User: The target is a globin from Myxococcota.

Target sequence: MAPEAAEEKTPYELLGGDQGVRQLVADFYALMDTLPEAAPIRAMHKGDLSEMSDKLGTFLIGWMGGPQRYQERFGRVIIPLAHRPFSIGASERDQWLLCMDHALEKTSLDAPMKARLMDSFGRMAEMCRNKD

Starting nanobody, numbered sequentially like the target: QVQLVESGGGLVQAGGSLRLSCAASGYTSRLKTMGWYRQAPGKERELVAGIFLRYGSTYYADSVKGRFTISRDNAKNTVYLQMNSLKPEDTAVYYCAALEVIYDPKRYWGQGTQVTVSS

Here is the predicted structure of the unmutated complex.
Amino acid sequence: MAPEAAEEKTPYELLGGDQGVRQLVADFYALMDTLPEAAPIRAMHKGDLSEMSDKLGTFLIGWMGGPQRYQERFGRVIIPLAHRPFSIGASERDQWLLCMDHALEKTSLDAPMKARLMDSFGRMAEMCRNKD
Amino acid sequence: QVQLVESGGGLVQAGGSLRLSCAASGYTSRLKTMGWYRQAPGKERELVAGIFLRYGSTYYADSVKGRFTISRDNAKNTVYLQMNSLKPEDTAVYYCAALEVIYDPKRYWGQGTQVTVSS
Repeated sequence: MAPEAAEEKTPYELLGGDQGVRQLVADFYALMDTLPEAAPIRAMHKGDLSEMSDKLGTFLIGWMGGPQRYQERFGRVIIPLAHRPFSIGASERDQWLLCMDHALEKTSLDAPMKARLMDSFGRMAEMCRNKD
Repeated sequence: QVQLVESGGGLVQAGGSLRLSCAASGYTSRLKTMGWYRQAPGKERELVAGIFLRYGSTYYADSVKGRFTISRDNAKNTVYLQMNSLKPEDTAVYYCAALEVIYDPKRYWGQGTQVTVSS
């Protein structure tokens, strides 16, 4: 067994870099686009999902330990402030998390990493909540 | 696999109330949501209300908000739909539904229970 000498791999590296993160986001939006339970949060995404998929994928690349591509392309974003125009309750939070849970289940990540990522996504989604 | 058994339907006057129940049995540990759909004659089946089983939040179609309340009893794997202030347009077959999302979405359905609201 090789020692864990320097650093643990990031989720970004474990997913296979940019392409892996973008596949995760594709699977996420594929479920959101089809489930009646996710229709409310789907409706908050005006227009074509391809633009939103690109933005979320670009953001998550940095969030998961990869390059800060979102800041390079779009500048700084303050996630809770960007969601203020929308009514985000516990149901909308859970809709988002259901879709992300599905997307993570389709990856080859191990169960402990999936659990850590779901905890992190749970905290991020709760930061966007602005009602009950 | 998963079996869903509904009960509680019937005939009721407008303004009245009914309570539907749905018991889930079988391999239920993978379910992500449980809830209710309805289908009126000549219409497509539509989502009415549901619960996200992992986090516990509830959701409702706009047409029933404030009148219907979904709840669950985790010890019995059972969800309930309390339907108040019923209207003739609520007349439909109500189906319990459960969603499993491991690799592909899979939805399980009950056999349905008729709700008829007379004016």

Reply: Every structure and binding outcome here is computed, with outcomes judged from predicted interfaces rather than measured.

User: Should T33→N + Y103→W be avoided?

Reply: Yes, predicted binding drops sharply. In the starting binder, T33 in CDR1 hydrogen-bonds to target E37, and the backbone of Y103 in CDR3 bonds to target K106. The variant has no reliable pose, so neither change can be singled out.

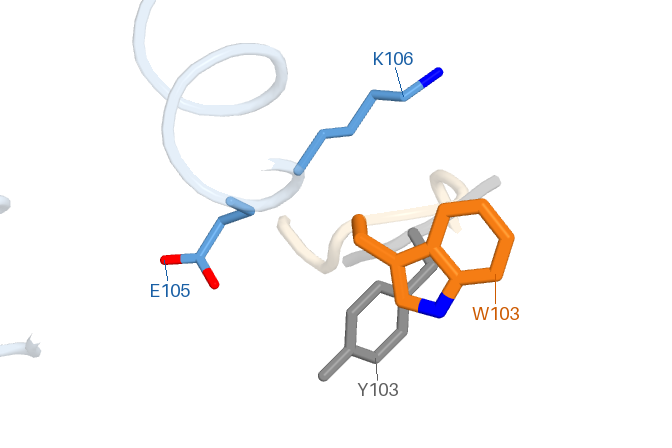
Y103→W near target E105 and K106, with the old side chain gray, the new one orange and target residues blue. Dashes in these pictures mark polar contacts in a single prediction; some don't hold up in repeat predictions, and the text doesn't count them.

User: I need a binder at least as good as the running best. Does L99→R + I102→S + Y103→K clear that bar?

Reply: No, it is predicted to fall far short. In CDR3, R99 keeps leucine's contact with target L35, reaches target H102 and forms a salt bridge with target E37. S102 only grazes the target, and K103 retains the backbone bond. Binder K32 loses its packing against target L98, but the contacts hardly explain so large a drop.

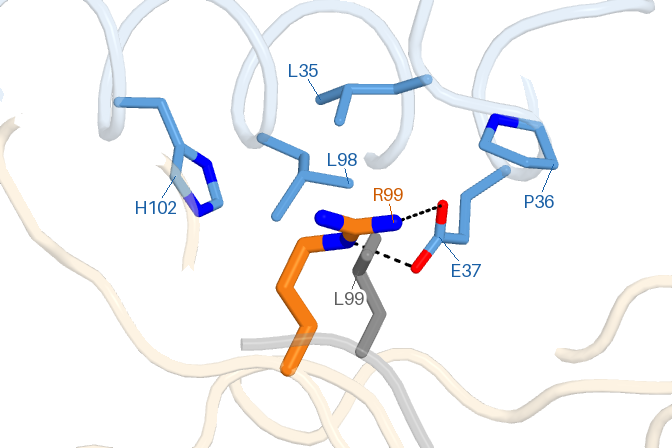
L99→R with target L35, E37 and H102.

User: If T33→R + L99→Y went into the binder, would the complex be more or less stable?

Reply: Much less stable, by prediction, with no dependable pose. Larger side chains replace the threonine that bonds to target E37 and the leucine resting on target L35, so crowding is a possible cause.

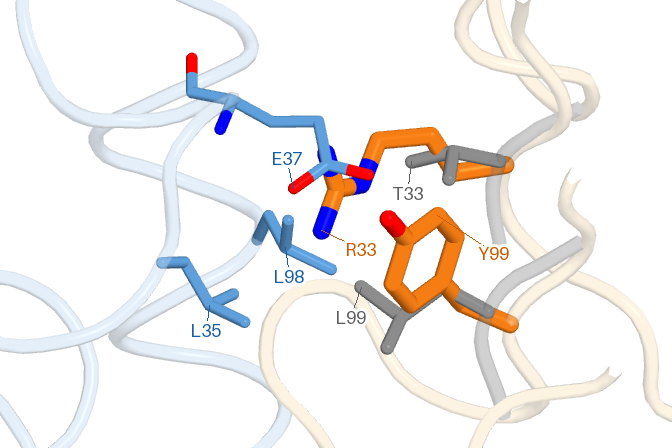
T33→R + L99→Y laid onto the earlier pose, near target L35, E37 and L98.

User: Does Y55→I + Y103→S leave affinity intact?

Reply: No, predicted affinity drops. Y55 in CDR2 lies against target D94 and L97, whereas isoleucine touches R93 and D94, giving up the hydrophobic partner. S103 keeps the backbone bond to target K106. Binder T33 and F52 also lose contacts with target E37, and binder S57 its bond to target A90, suggesting a looser fit.

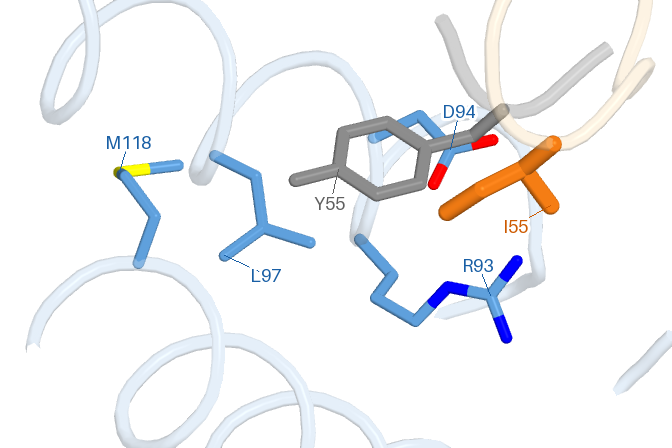
Y55→I with target R93, D94 and L97.

User: Is T58→S + P105→D an upgrade over the running best?

Reply: No, it's a sideways move in the predictions. Either residue at binder position 58 merely brushes target S91. In CDR3, D105 trades proline's packing on target L31 for a hydrogen bond and packing with target H102, perhaps an even exchange. The starting design remains the running best.

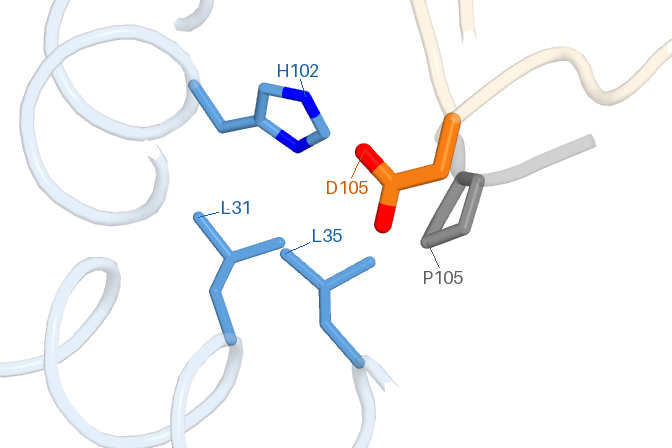
P105→D with target L31, L35 and H102.

User: Should V101→L + R107→F be avoided?

Reply: Yes, modelled binding falls steeply, and no convincing pose emerges. Binder V101 sits against target H102, and binder R107 forms a salt bridge with target E37. Phenylalanine cannot supply that charge, and leucine may fit poorly, but their effects can't be separated.

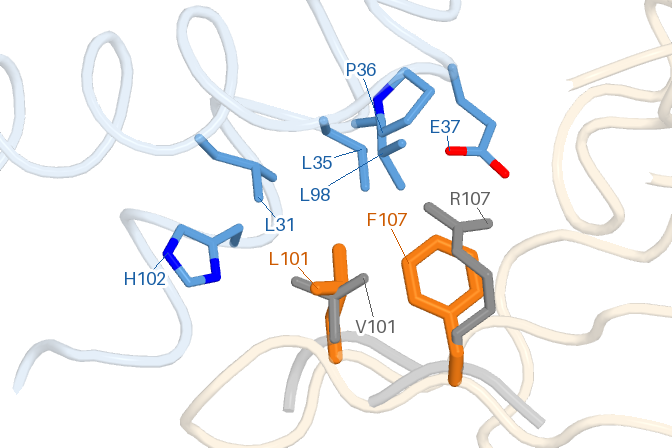
V101→L + R107→F near target L35, E37 and H102.

User: Does S57→Y + Y59→Q at least match the running best?

Reply: No, it is predicted to fall well below, without a trustworthy pose. Binder S57 nestles against target A90 and D94, hydrogen-bonding to both, and tyrosine probably cannot fit there. Glutamine also removes the ring that binder Y59 lays against target E37.

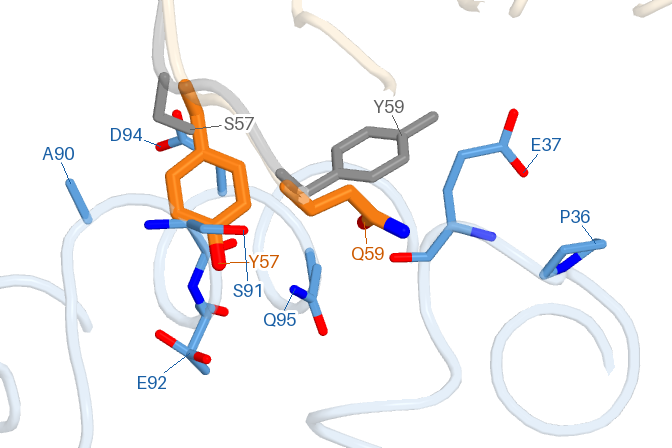
S57→Y + Y59→Q laid onto the earlier pose, near target E37, A90 and D94.

User: Would K32→N + Y59→V make the complex more or less stable?

Reply: More stable, as modelled, and this becomes the running best. Binder N32 gives up lysine's salt bridge with target D101, but stays against target L98 and hydrogen-bonds to target H102. Binder V59 touches target P40 as well as E37, a plausible fit for a small nonpolar group.

Elsewhere, binder R30 gains a salt bridge with target E105, and the binder's framework Y37 replaces T33 in bonding to target E37. Either change could be responsible.

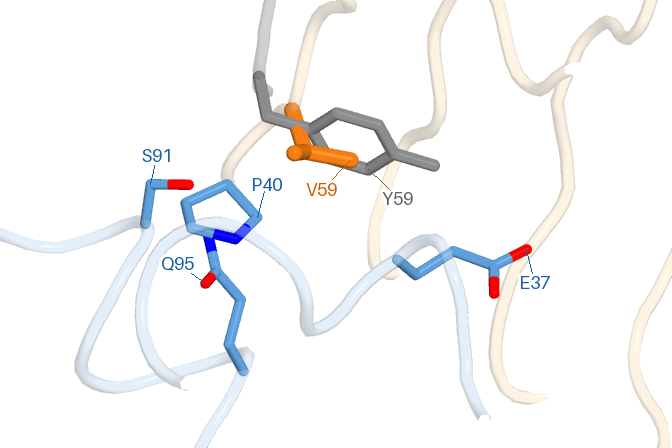
Y59→V with target E37 and P40.

User: Does affinity survive R54→H + Y55→D + L99→W?

Reply: No, predicted affinity plunges, and the pose is uncertain. Binder R54 had a salt bridge with target D101, which histidine is unlikely to preserve. Aspartate replaces the binder's Y55 ring with a negative charge beside target D94, and tryptophan adds bulk where binder L99 now meets target H102. Any of these could hurt.

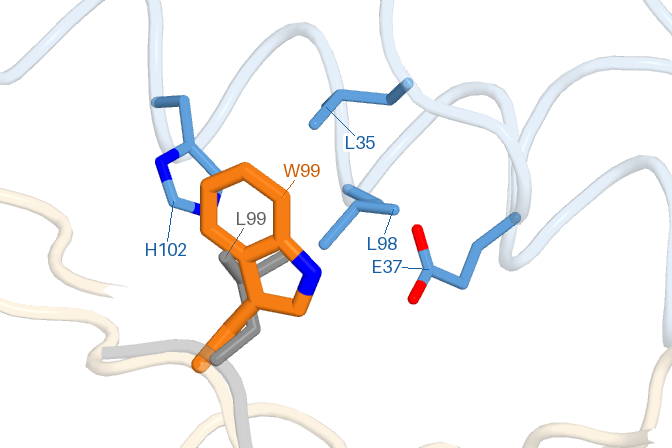
L99→W laid onto the earlier pose, near target L35, E37 and H102.

User: Is R54→I + V59→N + V101→N an upgrade?

Reply: No, it's a large predicted downgrade, with no settled pose. Isoleucine cannot form a salt bridge with target D101. Polar asparagines also replace two binder valines, one packed against target E37 and P40, the other now against target D101 and E105.

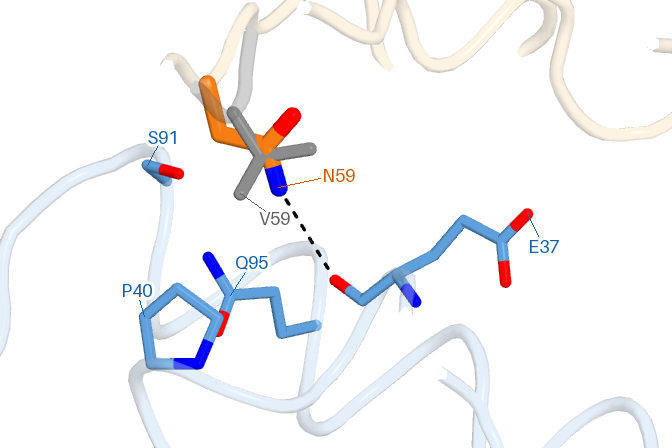
V59→N near target E37 and P40.

User: With N32 and V59 in the binder, should L99→R + I102→S + Y103→K be avoided?

Reply: No, here it boosts predicted binding and becomes the running best. Leucine touched only target H102, while R99 adds packing on target L35 and a salt bridge with target E37, which binder R107 relinquishes. S102 loses isoleucine's backbone bond to target H102, and K103 trades packing on target E105 and K106 for a backbone bond to K106.

The three new residues make the same contacts as in the second step, so the reversal apparently depends on K32→N + Y59→V, though the contacts don't show how.

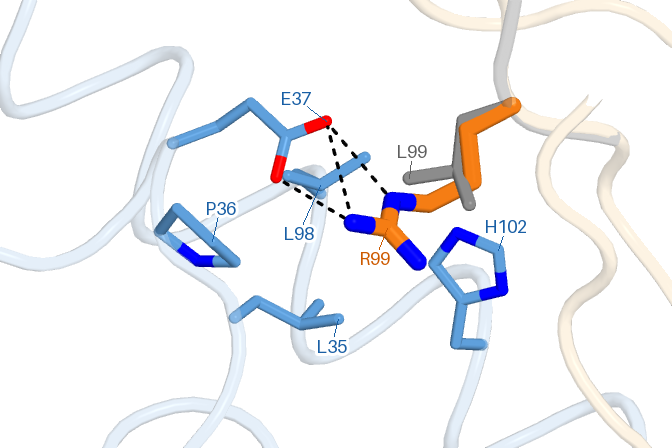
L99→R with target L35, E37 and H102.

User: Does F52→R + S102→T meet the bar set by the running best?

Reply: No, it misses widely in the predictions and yields no credible pose. Binder F52 in CDR2 packs among target E37, D94, Q95 and L98, while binder S102 hardly makes contact. Losing the ring is the likelier cause, though it isn't tested alone.

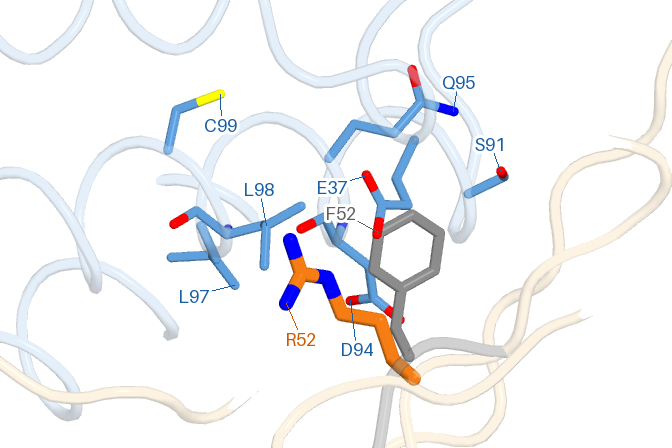
F52→R laid onto the earlier pose, near target E37, D94, Q95 and L98.

User: Would the complex be more or less stable with T33→V + D104→T?

Reply: More stable, by prediction, so both changes carry forward. Valine resembles threonine without the hydroxyl: it loses the hydrogen bond to target E37 but packs against both E37 and L98, while binder Y37 regains its bond to that glutamate. Binder R54 switches its salt bridge from target D119 back to D101.

Binder position 104 makes no lasting contact either way, although removing a negative charge could help indirectly against this acidic surface.

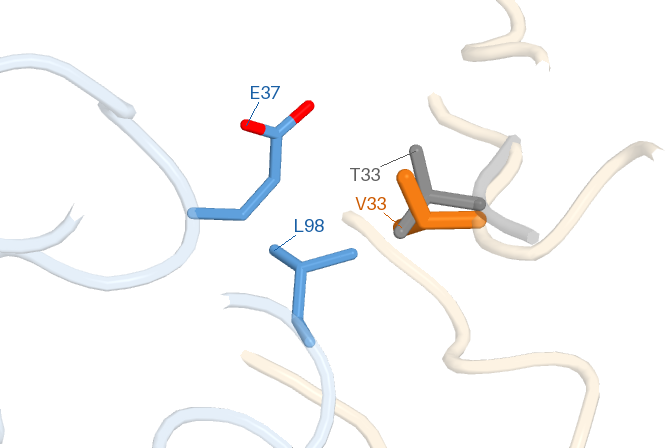
T33→V with target E37 and L98.

User: Does F52→Y + R54→G leave affinity intact?

Reply: No, computed affinity drops heavily, leaving no reliable pose. Tyrosine adds a hydroxyl to the binder's closely surrounded F52 ring, which may lack room for it. Glycine removes both the salt bridge with target D101 and the packing on target M118.

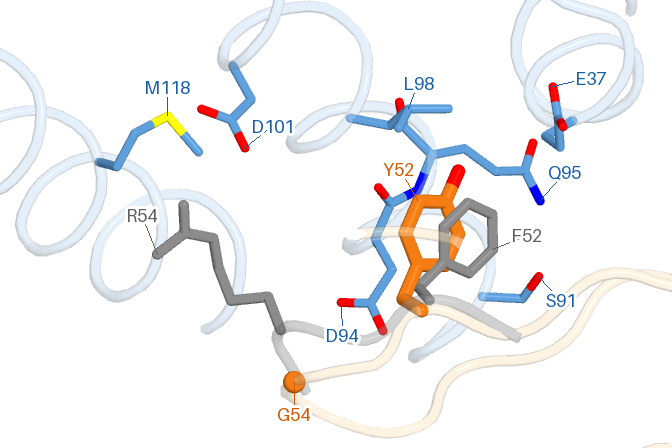
F52→Y + R54→G laid onto the earlier pose, near target D94, L98, D101 and M118.

User: Is R99→K + S102→A an upgrade?

Reply: No, it's a major predicted downgrade, with the pose in doubt. Binder S102 only skims target E105, so suspicion falls on position 99. Lysine keeps the charge but may not reproduce arginine's combination of packing on target L35 and pairing with target E37.

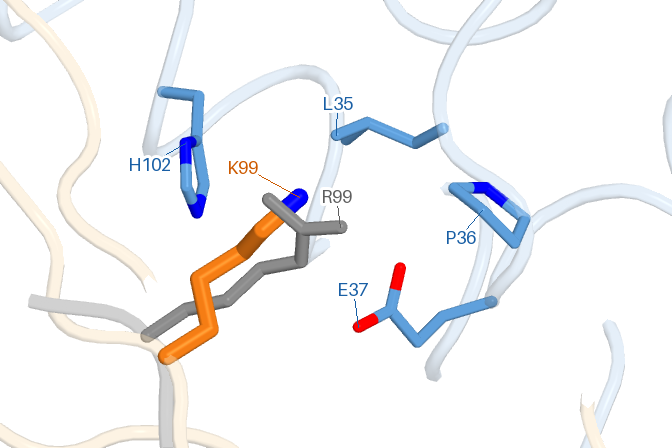
R99→K near target L35 and E37.

User: Should R54→K + E100→I be avoided?

Reply: Yes, predicted binding drops. Binder K54 pairs with target D119 instead of D101 and loses arginine's packing on target M118. Binder position 100 scarcely reaches target H102 with either residue. Binder N32 also loses a hydrogen bond to target D101, and binder V33 its contact with target L98. Positive charge alone seems insufficient at position 54.

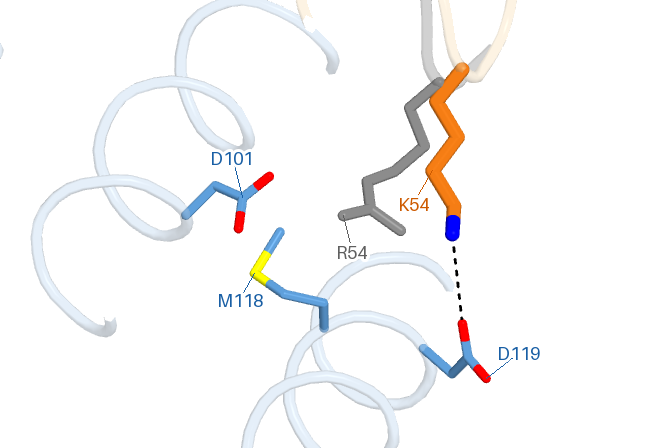
R54→K with target D101, M118 and D119.

User: Which design is best overall?

Reply: The one carrying K32→N + T33→V + Y59→V + L99→R + I102→S + Y103→K + D104→T. It has a confidently modelled interface and is predicted to bind far better than the start.

Final sequence: QVQLVESGGGLVQAGGSLRLSCAASGYTSRLNVMGWYRQAPGKERELVAGIFLRYGSTVYADSVKGRFTISRDNAKNTVYLQMNSLKPEDTAVYYCAAREVSKTPKRYWGQGTQVTVSS

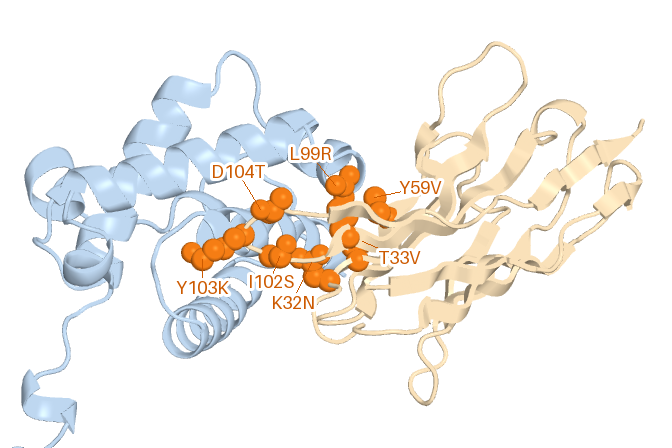
The final complex, with the target pale blue, the binder pale orange and side chains that differ from the start as orange spheres.

User: What does this target want from a binder?

Reply: The predictions favor close packing around target L98, with charged and polar partners for the surrounding acidic residues. In the binder's CDR2, that means phenylalanine at 52 against target L98 and its neighbors, arginine at 54 for target D101 and M118, tyrosine at 55 over target D94 and L97, and a small hydrogen-bonding serine at 57 for target A90 and D94.

Compact valines suit binder positions 33, 59 and 101. Binder N32 bonds to target D101 and H102, binder R30 pairs with target E105, and binder Y37 and R99 engage target E37. The set containing R99 is favored only with N32 and V59 present.

The predictions disfavor variants with bulky residues at binder positions 33 or 57, aromatics at 99, amides at 59, or replacements for F52, R54 or Y55. Even lysine for arginine appears only in weaker-ranked designs. Since every step combines changes, these preferences for individual positions remain inferences.